Biochemist: The target is an OB domain-containing protein from a Hadesarchaea archaeon: MYSPAYKVKAEDLIFGKCESEESGISLVTPWGARVKKVRILGTVVNRYVKEDGSYAFISLDDGSGVVRVKAWREDVKMIEPFKEGDIVDVIGRVRLNERDGEVYIVPDLVIMVSDPNVELLRELEIIEERLKLLGSGMGPRKEGQTPRDAVIGVLMQGEPMSVEEISRATGIPVDRVNDIIEELLAEGRIAEKDVGKFGVV

The starting nanobody, numbered sequentially along its chain, is: EVQLLESGGGLVQPGGSLRLSCAASGRIFSDYDMAWFRQAPGKERELVSEIIFDGEAFYADSVKGRFTISRDNSKNTLYLQMNSLKPEDTAVYYCNASKAEDPKSPGYWGQGTLVTVSS

In silico complex, binder last:
């Protein structure tokens, strides 16, 4: 049984985490969505077809990052016709190369895109989904940001926040936020400004 | 350097089974896509099966459902379980290790092991 493909940006794949599950490997995006089959729209910015036809890739740039779509053997025909500059919409399965950490896509379908309205619609669809995740208490994490940095970042607004408010704003579990708050208190970086509410000093 | 040594070939009756092994020496077996090719007399070498570094397997149509490729990275060993063998499977079977993005395909090859399927 095939799951519907989840519409993502390249950054979701690059900064996501692959996890082993009973049903195989899935990726948890920085926005908290768990995905195995994805749909990504981007411009081909690099391509390679091995001389013996056994392997090919295209690199997709969607403005948020670059990910590769890789194909072996009979699957090469799905991506071989596309050239640099083509805009394509790719449906495929997420994979991880454990040696170098690359997250890539194995294609199930590749569609040429010629209508600029499709690009705009895709951006709006992804924004809408991210807003839904924010409403559920899942939120974005800044690139390269540690949990400690995320907590400091939300507290820098100057308004005191409770542990639960910090957890909702950062997406970090309450237990972990408690640990971080204890560290920051001990360091003198924050103080309890009101009962159960913390702010930067 | 990767050195590959096949074993397990021999004479078998139609309908029989064989298991081929390919022992890899040297470093980094787990980084390679591993494959079995075969070459019958007077014919070109053809892909039988490939198992890529992440474990996904591909099979030639002529062997699907009869052959199973597998790898054991802890032993640096590639296997081919061949069931329901036919006279058409008679060939020298070669182990291959390659990296998809290496422009000097075909990578490393073993010496081959002969499989004869004959009544």
């Amino acid at each position: 049984m095939y799951s519907p493909a989840y519409k993502v940006k390249a950054e979701d794949l690059i900064f996501g985490k692959c996890e082993s599950e009973e049903s195989g490997i899935s990726l948890v995006t920085p926005w908290g969505a768990r995905v195995k089959k994805v749909r990504i729209l981007g411009t081909v910015v690099n391509r390679y077809v091995k001389e013996d036809g056994s392997y090919a890739f295209i690199s997709l740039d969607d403005g948020s990052g670059v990910v590769r779509v890789k194909a072996w053997r009979e699957d090469v025909k799905m991506i071989e016709p596309f050239k640099e500059g083509d805009i394509v919409d790719v449906i495929g399965r997420v994979r991880l190369n454990e040696r170098d950490g690359e997250v890539y896509i194995v294609p199930d379908l590749v569609i040429m895109v010629s209508d600029p309205n499709v690009e705009l619609l895709r951006e709006l669809e992804i924004i809408e989904e991210r807003l839904k995740l924010l409403g559920s208490g899942m939120g974005p994490r800044k690139e390269g940001q540690t949990p400690r940095d995320a907590v400091i970042g939300v507290l820098m607004q100057g308004e005191p926040m409770s542990v639960e408010e910090i957890s909702r704003a950062t997406g970090i579990p309450v237990d972990r936020v408690n640990d971080i708050i204890e560290e920051l208190l001990a360091e003198g970086r924050i103080a309890e400004k009101d009962v159960g509410k913390f702010g930067v000093v | 350097e990767v050195q590959l040594l096949e074993s397990g070939g021999g004479l078998v009756q139609p309908g029989g089974s064989l298991r081929l092994s390919c022992a890899a020496s040297g470093r980094i077996f787990s980084d390679y896509d591993m494959a079995w090719f075969r070459q019958a007399p007077g014919k070109e070498r053809e892909l039988v099966s490939e198992i890529i570094f992440d474990g996904e397997a591909f099979y030639a149509d002529s062997v699907k459902g009869r052959f199973t490729i597998s790898r054991d990275n802890s032993k640096n060993t590639l296997y081919l379980q061949m069931n329901s063998l036919k006279p058409e499977d008679t060939a020298v079977y070669y182990c291959n290790a390659s990296k998809a993005e290496d422009p000097k395909s075909p990578g490393y090859w073993g010496q081959g092991t002969l499989v004869t399927v004959s009544s």

Structural biologist: Every structure and outcome here comes from computation rather than laboratory measurement.

Biochemist: What does Ala100Leu do in the nanobody's CDR3?

Structural biologist: Predicted binding improves. Alanine rests against target Tyr55, whereas leucine lies against target Trp72 and forms a backbone hydrogen bond with target Lys50. The larger hydrophobic side chain plausibly covers the tryptophan better. Other contacts shift too: binder Glu101 now meets Trp72, while binder Asp33 loses its hydrogen bond to it. This becomes the working design.

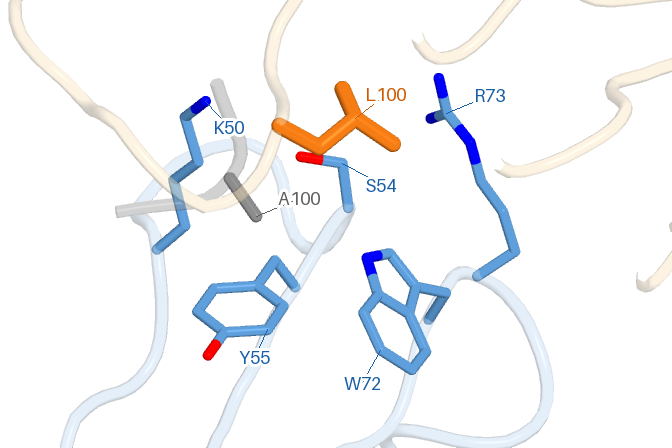
Ala100Leu is shown near target Lys50, Tyr55 and Trp72, with the old side chain gray, the new one orange and target residues blue. The close-ups each come from a single predicted structure, whose polar contacts are dashed; the text counts only contacts that most of the models share.

Biochemist: What about Phe58Leu/Ser98Glu/Leu100Ala/Ser105Gly?

Structural biologist: Predicted binding is much weaker, with no reliable placement of the nanobody. This candidate undoes the leucine gain and removes a CDR2 ring that lies along target Trp72 through Asp75. Neither CDR3 serine has a steady contact, so positions 58 and 100 are the likelier causes.

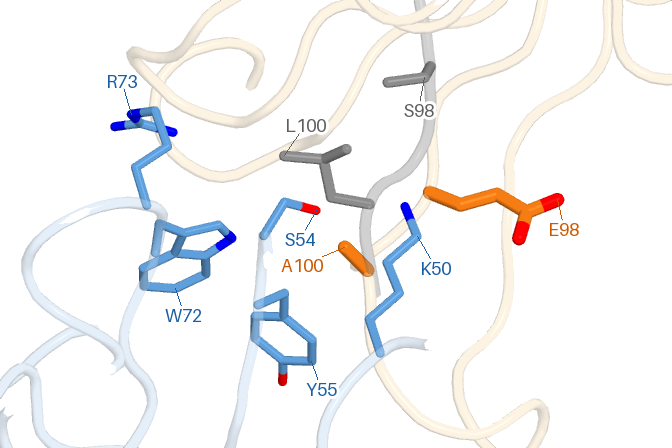
Leu100Ala and Ser98Glu appear with target Lys50, Tyr55 and Trp72.

Biochemist: And Asp54Gln/Phe58Trp, both in CDR2?

Structural biologist: They sharply reduce predicted binding and leave the pose uncertain. In the working design, Asp54 forms a salt bridge with target Arg95 and a hydrogen bond with target Tyr104. Glutamine is longer and uncharged, while tryptophan may be too bulky at 58. Either could be responsible.

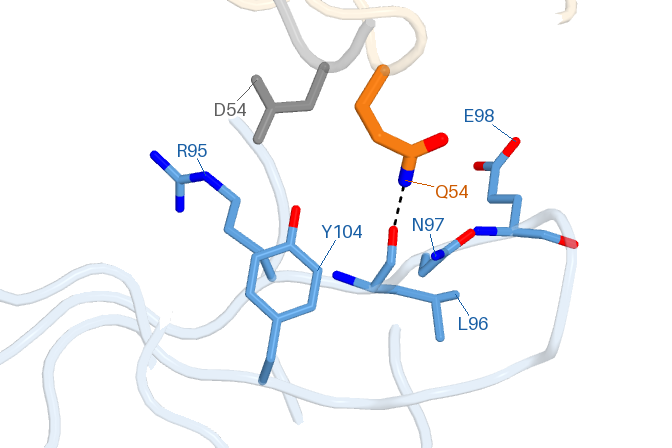
Asp54Gln appears with target Arg95, Asn97 and Tyr104.

Biochemist: How does Phe53Leu fare alone?

Structural biologist: Predicted binding is far weaker, and no dependable complex emerges. This CDR2 phenylalanine contacts target Trp72, Asn97, Arg99 and Tyr104. Leucine is hydrophobic too, which suggests that the site favors the flat shape of a ring.

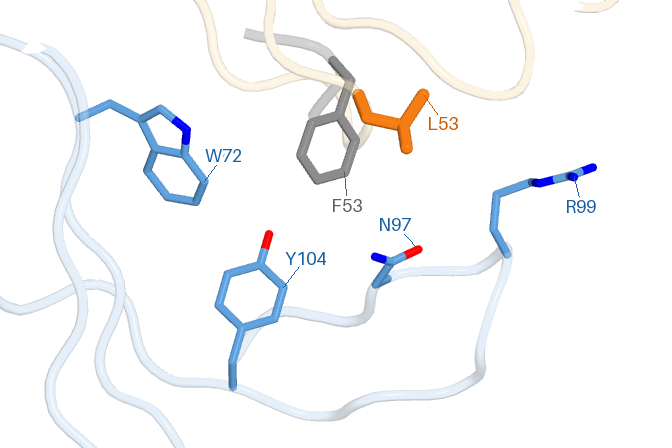
Phe53Leu is shown among target Trp72, Asn97, Arg99 and Tyr104.

Biochemist: What happens with Asp31Trp/Lys99Met?

Structural biologist: Predicted binding is stronger, and both mutations join the working design. In CDR1, tryptophan keeps aspartate's contact with target Arg99, though the backbone hydrogen bond goes. In CDR3, methionine only grazes target Lys50 and Arg99, as lysine does. An indole offers arginine a broad face, and removing lysine may ease repulsion between positive charges, but neither effect is isolated.

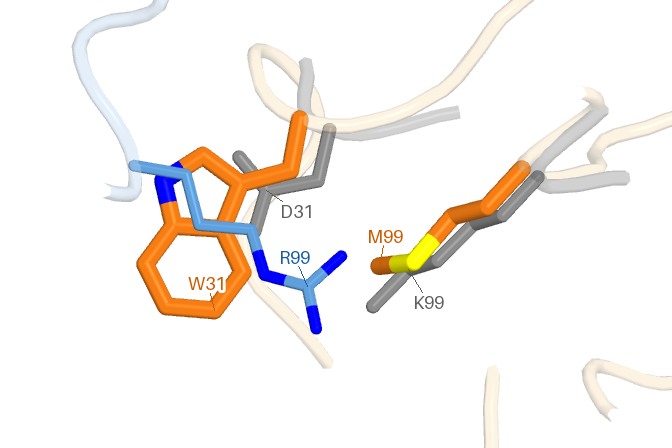
Asp31Trp and Lys99Met appear beside target Arg99.

Biochemist: How about Asp54His/Leu100Thr/Glu101Trp/Asp102Ile?

Structural biologist: Predicted binding falls steeply, with no trustworthy pose. The working design has salt bridges from Asp54 to target Arg95 and from Glu101 to target Lys70, and neither replacement is acidic. Threonine also offers target Trp72 less hydrophobic surface than leucine. These losses probably matter more than that of binder Asp102, which only skims target Lys50.

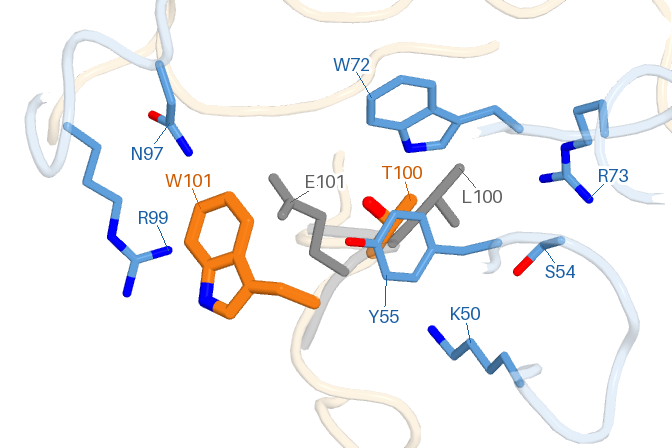
Glu101Trp and Leu100Thr are overlaid on the earlier pose, near target Lys50, Tyr55 and Trp72.

Biochemist: What comes of Glu50Leu/Asp54Arg/Tyr59Trp/Pro103Ala?

Structural biologist: Predicted binding is greatly reduced, and the arrangement is unresolved. Binder Glu50 and Asp54 pair with target Arg73 and Arg95, respectively. Both acids disappear, and the new arginine could repel Arg95. Binder Tyr59 and Pro103 make only marginal contacts to begin with.

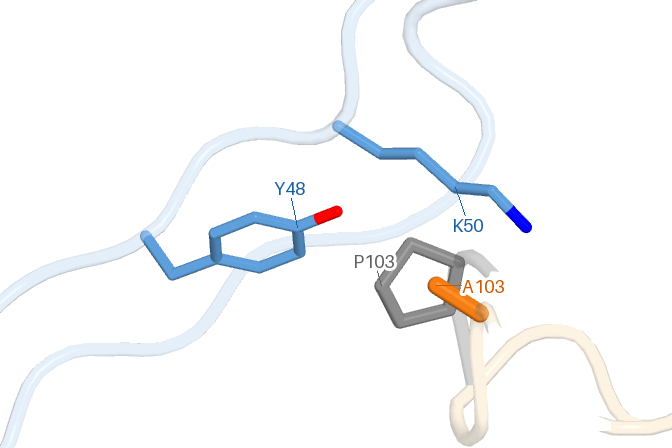
Pro103Ala is overlaid on the earlier pose, beside target Tyr48 and Lys50.

Biochemist: And Phe53Asn/Asp102Val?

Structural biologist: This candidate has weaker predicted binding. Asparagine merely brushes target Asn97, giving up the ring's packing against target Trp72 and Tyr104. Valine gains a backbone hydrogen bond to target Lys50, apparently too little to compensate.

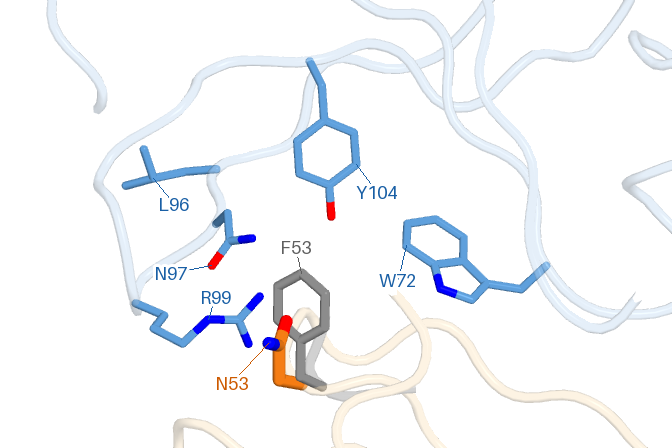
Phe53Asn appears with target Trp72, Asn97 and Tyr104.

Biochemist: What does Asp54Glu/Glu56Asp/Phe58Arg/Tyr59Asp do to CDR2?

Structural biologist: Predicted binding is much reduced, with no settled pose. Binder Glu56 bridges to target Arg93 and Arg95, and binder Asp54 shares Arg95. Swapping the acids preserves charge but alters reach. Meanwhile, arginine replaces the ring beside target Arg73, and position 59 puts an acid near target Glu74. Both geometry and repulsion could contribute.

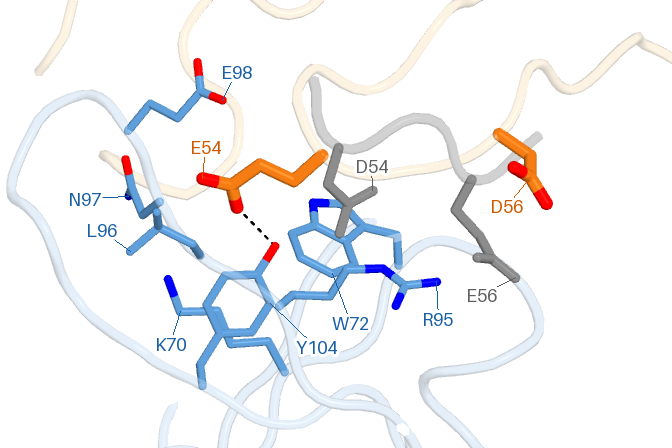
Asp54Glu and Glu56Asp are shown with target Trp72, Arg95 and Tyr104.

Biochemist: How does Ile52Met/Asp54Phe compare?

Structural biologist: It is far weaker in predicted binding and cannot be placed reliably. Binder Ile52 sits against target Trp72, where flexible methionine may fit less snugly. Phenylalanine at 54 can supply neither the salt bridge to target Arg95 nor the side-chain hydrogen bond to target Tyr104.

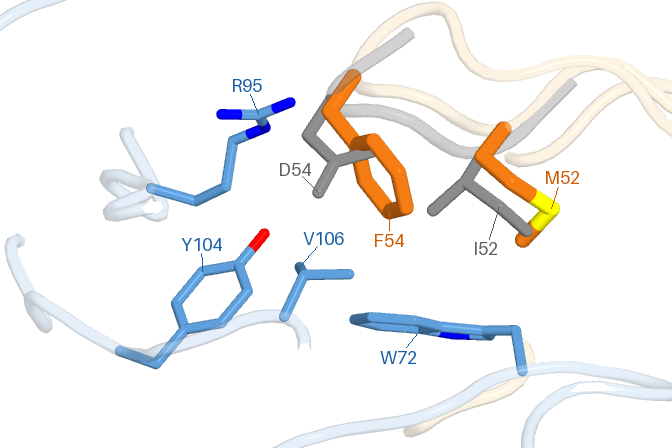
Asp54Phe and Ile52Met appear with target Trp72, Arg95 and Tyr104.

Biochemist: What about Ile28Thr/Phe53His/Asp54Asn/Phe58Tyr?

Structural biologist: Predicted binding is improved, and all four enter the working design. Tyrosine keeps the contacts along target Trp72 through Asp75 and adds a hydrogen bond to Asp75. Histidine retains a ring against Trp72, though it loses target Asn97 and Tyr104. Asparagine still touches target Arg95 and hydrogen-bonds to Tyr104, so that salt bridge appears dispensable.

Position 28 in CDR1 has no steady contact either way. Elsewhere, binder Ser30 gains a hydrogen bond to target Glu98, and binder Glu56 meets target Val106. The tyrosine hydroxyl is an appealing explanation, but no single mutation can take the credit.

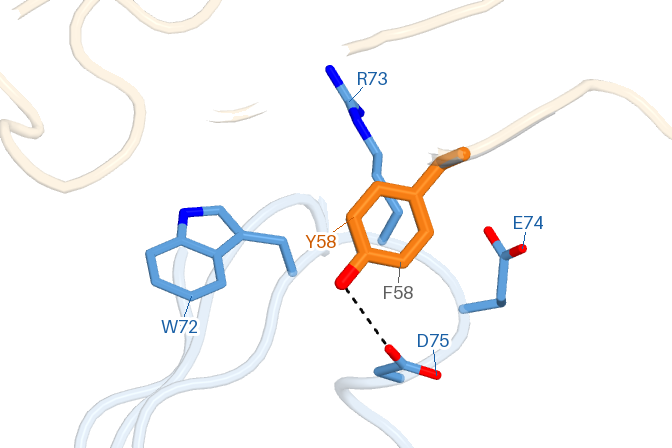
Phe58Tyr appears along target Trp72, Arg73, Glu74 and Asp75, with the old binder overlaid on the new pose.

Biochemist: What follows from Trp31Glu/Glu56Asp/Tyr59Lys/Glu101Trp?

Structural biologist: Predicted binding drops sharply, leaving no credible pose. Binder Glu101 nestles against target Tyr55 and Trp72, pairs with target Lys70 and hydrogen-bonds to target Asn97, a network tryptophan is unlikely to reproduce. The candidate also removes the indole beside target Arg99 and shortens the acid reaching target Arg93 and Arg95, so the cause may be shared.

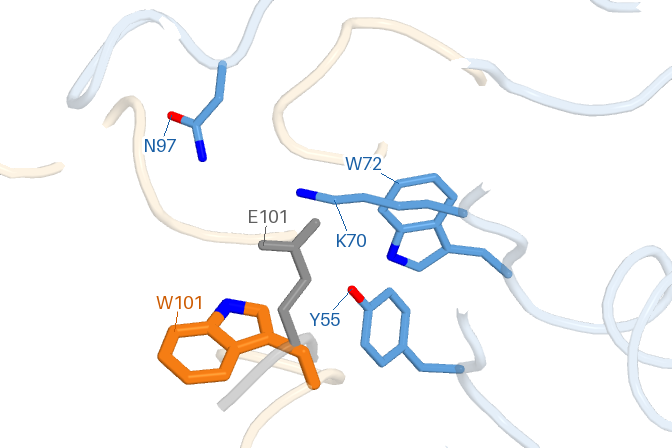
Glu101Trp is shown among target Tyr55, Lys70, Trp72 and Asn97.

Biochemist: And Arg27Gly/Glu50Asp?

Structural biologist: Predicted binding is essentially unchanged. Aspartate preserves the salt bridge to target Arg73 and also rests against it, suggesting that either acid serves here. Neither residue at binder position 27 engages the target steadily. The working design stays as it is.

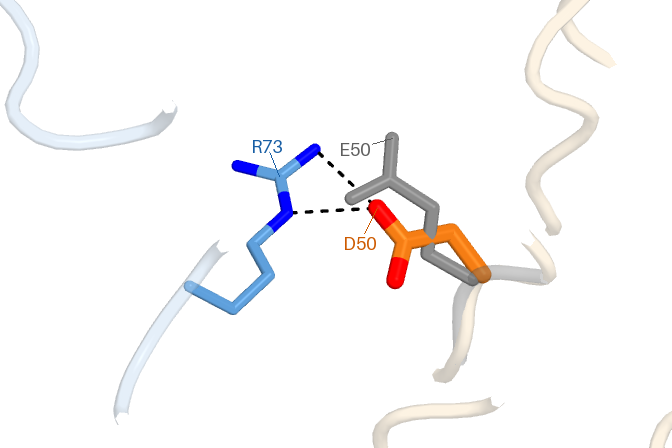
Glu50Asp appears beside target Arg73.

Biochemist: How does Glu56Tyr/Tyr58Arg/Tyr59His/Asp102Gln fare?

Structural biologist: Much weaker predicted binding results, and the pose is in doubt. Tyrosine at 56 cannot form the salt bridges to target Arg93 and Arg95, and arginine at 58 trades a well-seated ring for positive charge near target Arg73. Binder positions 59 and 102 are peripheral and seem less likely causes.

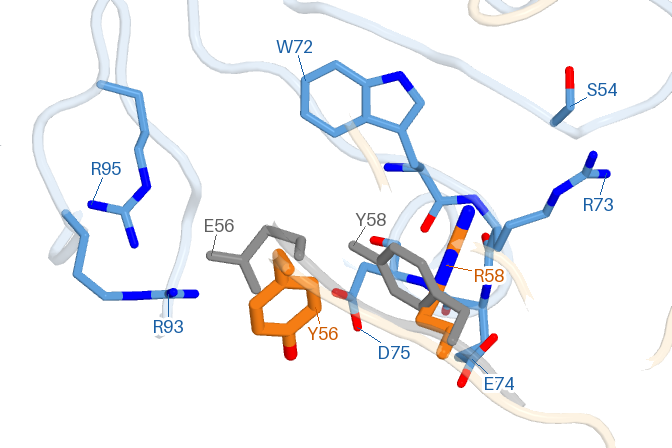
Tyr58Arg and Glu56Tyr are overlaid on the earlier pose, near target Arg73, Asp75, Arg93 and Arg95.

Biochemist: What happens with Ile52Tyr/Tyr58His/Leu100Ile/Glu101Lys?

Structural biologist: Predicted binding is heavily reduced, without a convincing complex. All four original residues touch target Trp72, so its surroundings are reshaped at once. Lysine also reverses the charge that pairs with target Lys70, probably turning attraction into repulsion.

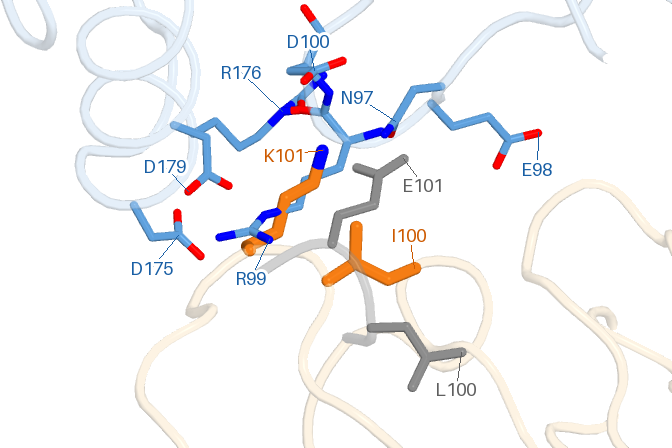
Leu100Ile and Glu101Lys are overlaid on the earlier pose, with target Asn97, Glu98 and Arg99.

Biochemist: What about Gly107Asp?

Structural biologist: Predicted binding stays about level. Neither residue at this CDR3 position makes a lasting target contact, and the mutation is not carried forward.

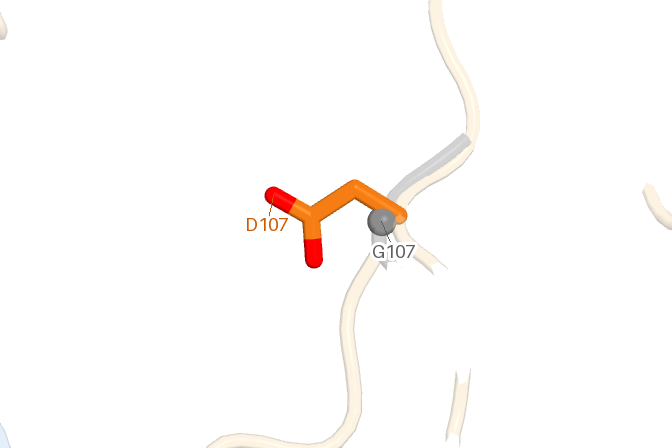
Gly107Asp is shown with no target residue close enough to draw.

Biochemist: And Arg27Leu/Glu101Ile/Asp102Thr/Pro103Tyr?

Structural biologist: Predicted binding is far weaker, with the placement unclear. Isoleucine cannot replace glutamate's polar links to target Lys70 and Asn97. That seems the likeliest cause, since the other three positions have little or no contact, although replacing proline could also alter the CDR3 loop.

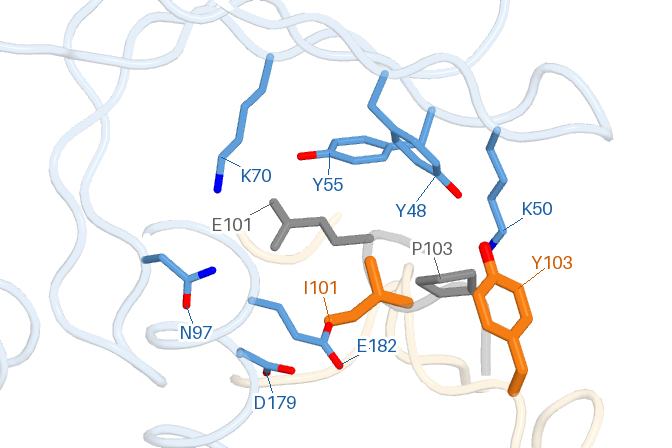
Glu101Ile and Pro103Tyr are overlaid on the earlier pose, near target Tyr48, Tyr55, Lys70 and Asn97.

Biochemist: Which design is best overall?

Structural biologist: The one carrying Ile28Thr/Asp31Trp/Phe53His/Asp54Asn/Phe58Tyr/Lys99Met/Ala100Leu. Its predicted binding is far stronger than the starting nanobody's, and its interface is modelled with confidence. Its sequence is: EVQLLESGGGLVQPGGSLRLSCAASGRTFSWYDMAWFRQAPGKERELVSEIIHNGEAYYADSVKGRFTISRDNSKNTLYLQMNSLKPEDTAVYYCNASMLEDPKSPGYWGQGTLVTVSS

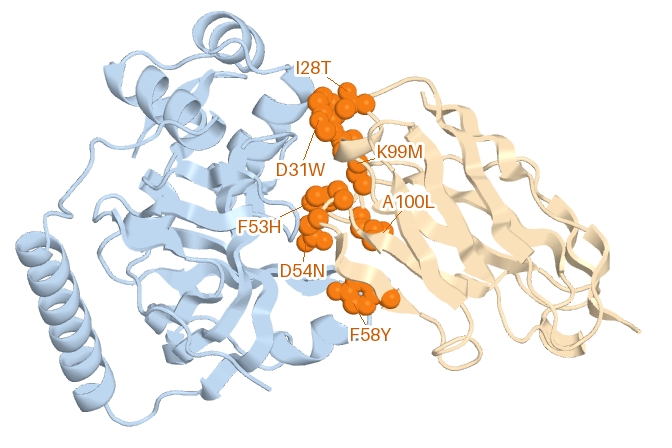
The whole final complex shows the target in pale blue and the binder in pale orange, with side chains that differ from the start as orange spheres.

Biochemist: So what does this target want from a binder?

Structural biologist: The predictions favor surrounding target Trp72 with hydrophobic and aromatic side chains: isoleucine at binder position 52, leucine at 100, histidine or phenylalanine at 53, and tyrosine or phenylalanine at 58, where tyrosine also hydrogen-bonds to target Asp75.

Around that core, they favor acids facing the target's positive charges: binder Glu50 or Asp50 for Arg73, binder Glu56 for Arg93 and Arg95, and binder Glu101 for Lys70. Binder position 54 appears to suit a short polar residue, aspartate or asparagine, that hydrogen-bonds to target Tyr104. Binder Trp31 and Met99 are favored as a pair beside target Arg99.

They argue against losing the ring at 53, putting longer or bulkier residues at 54, placing arginine at 58, or removing the acids at 50, 56 and 101. Apart from the ring at 53, those warnings rest on combined mutations, so they are less certain for any one position.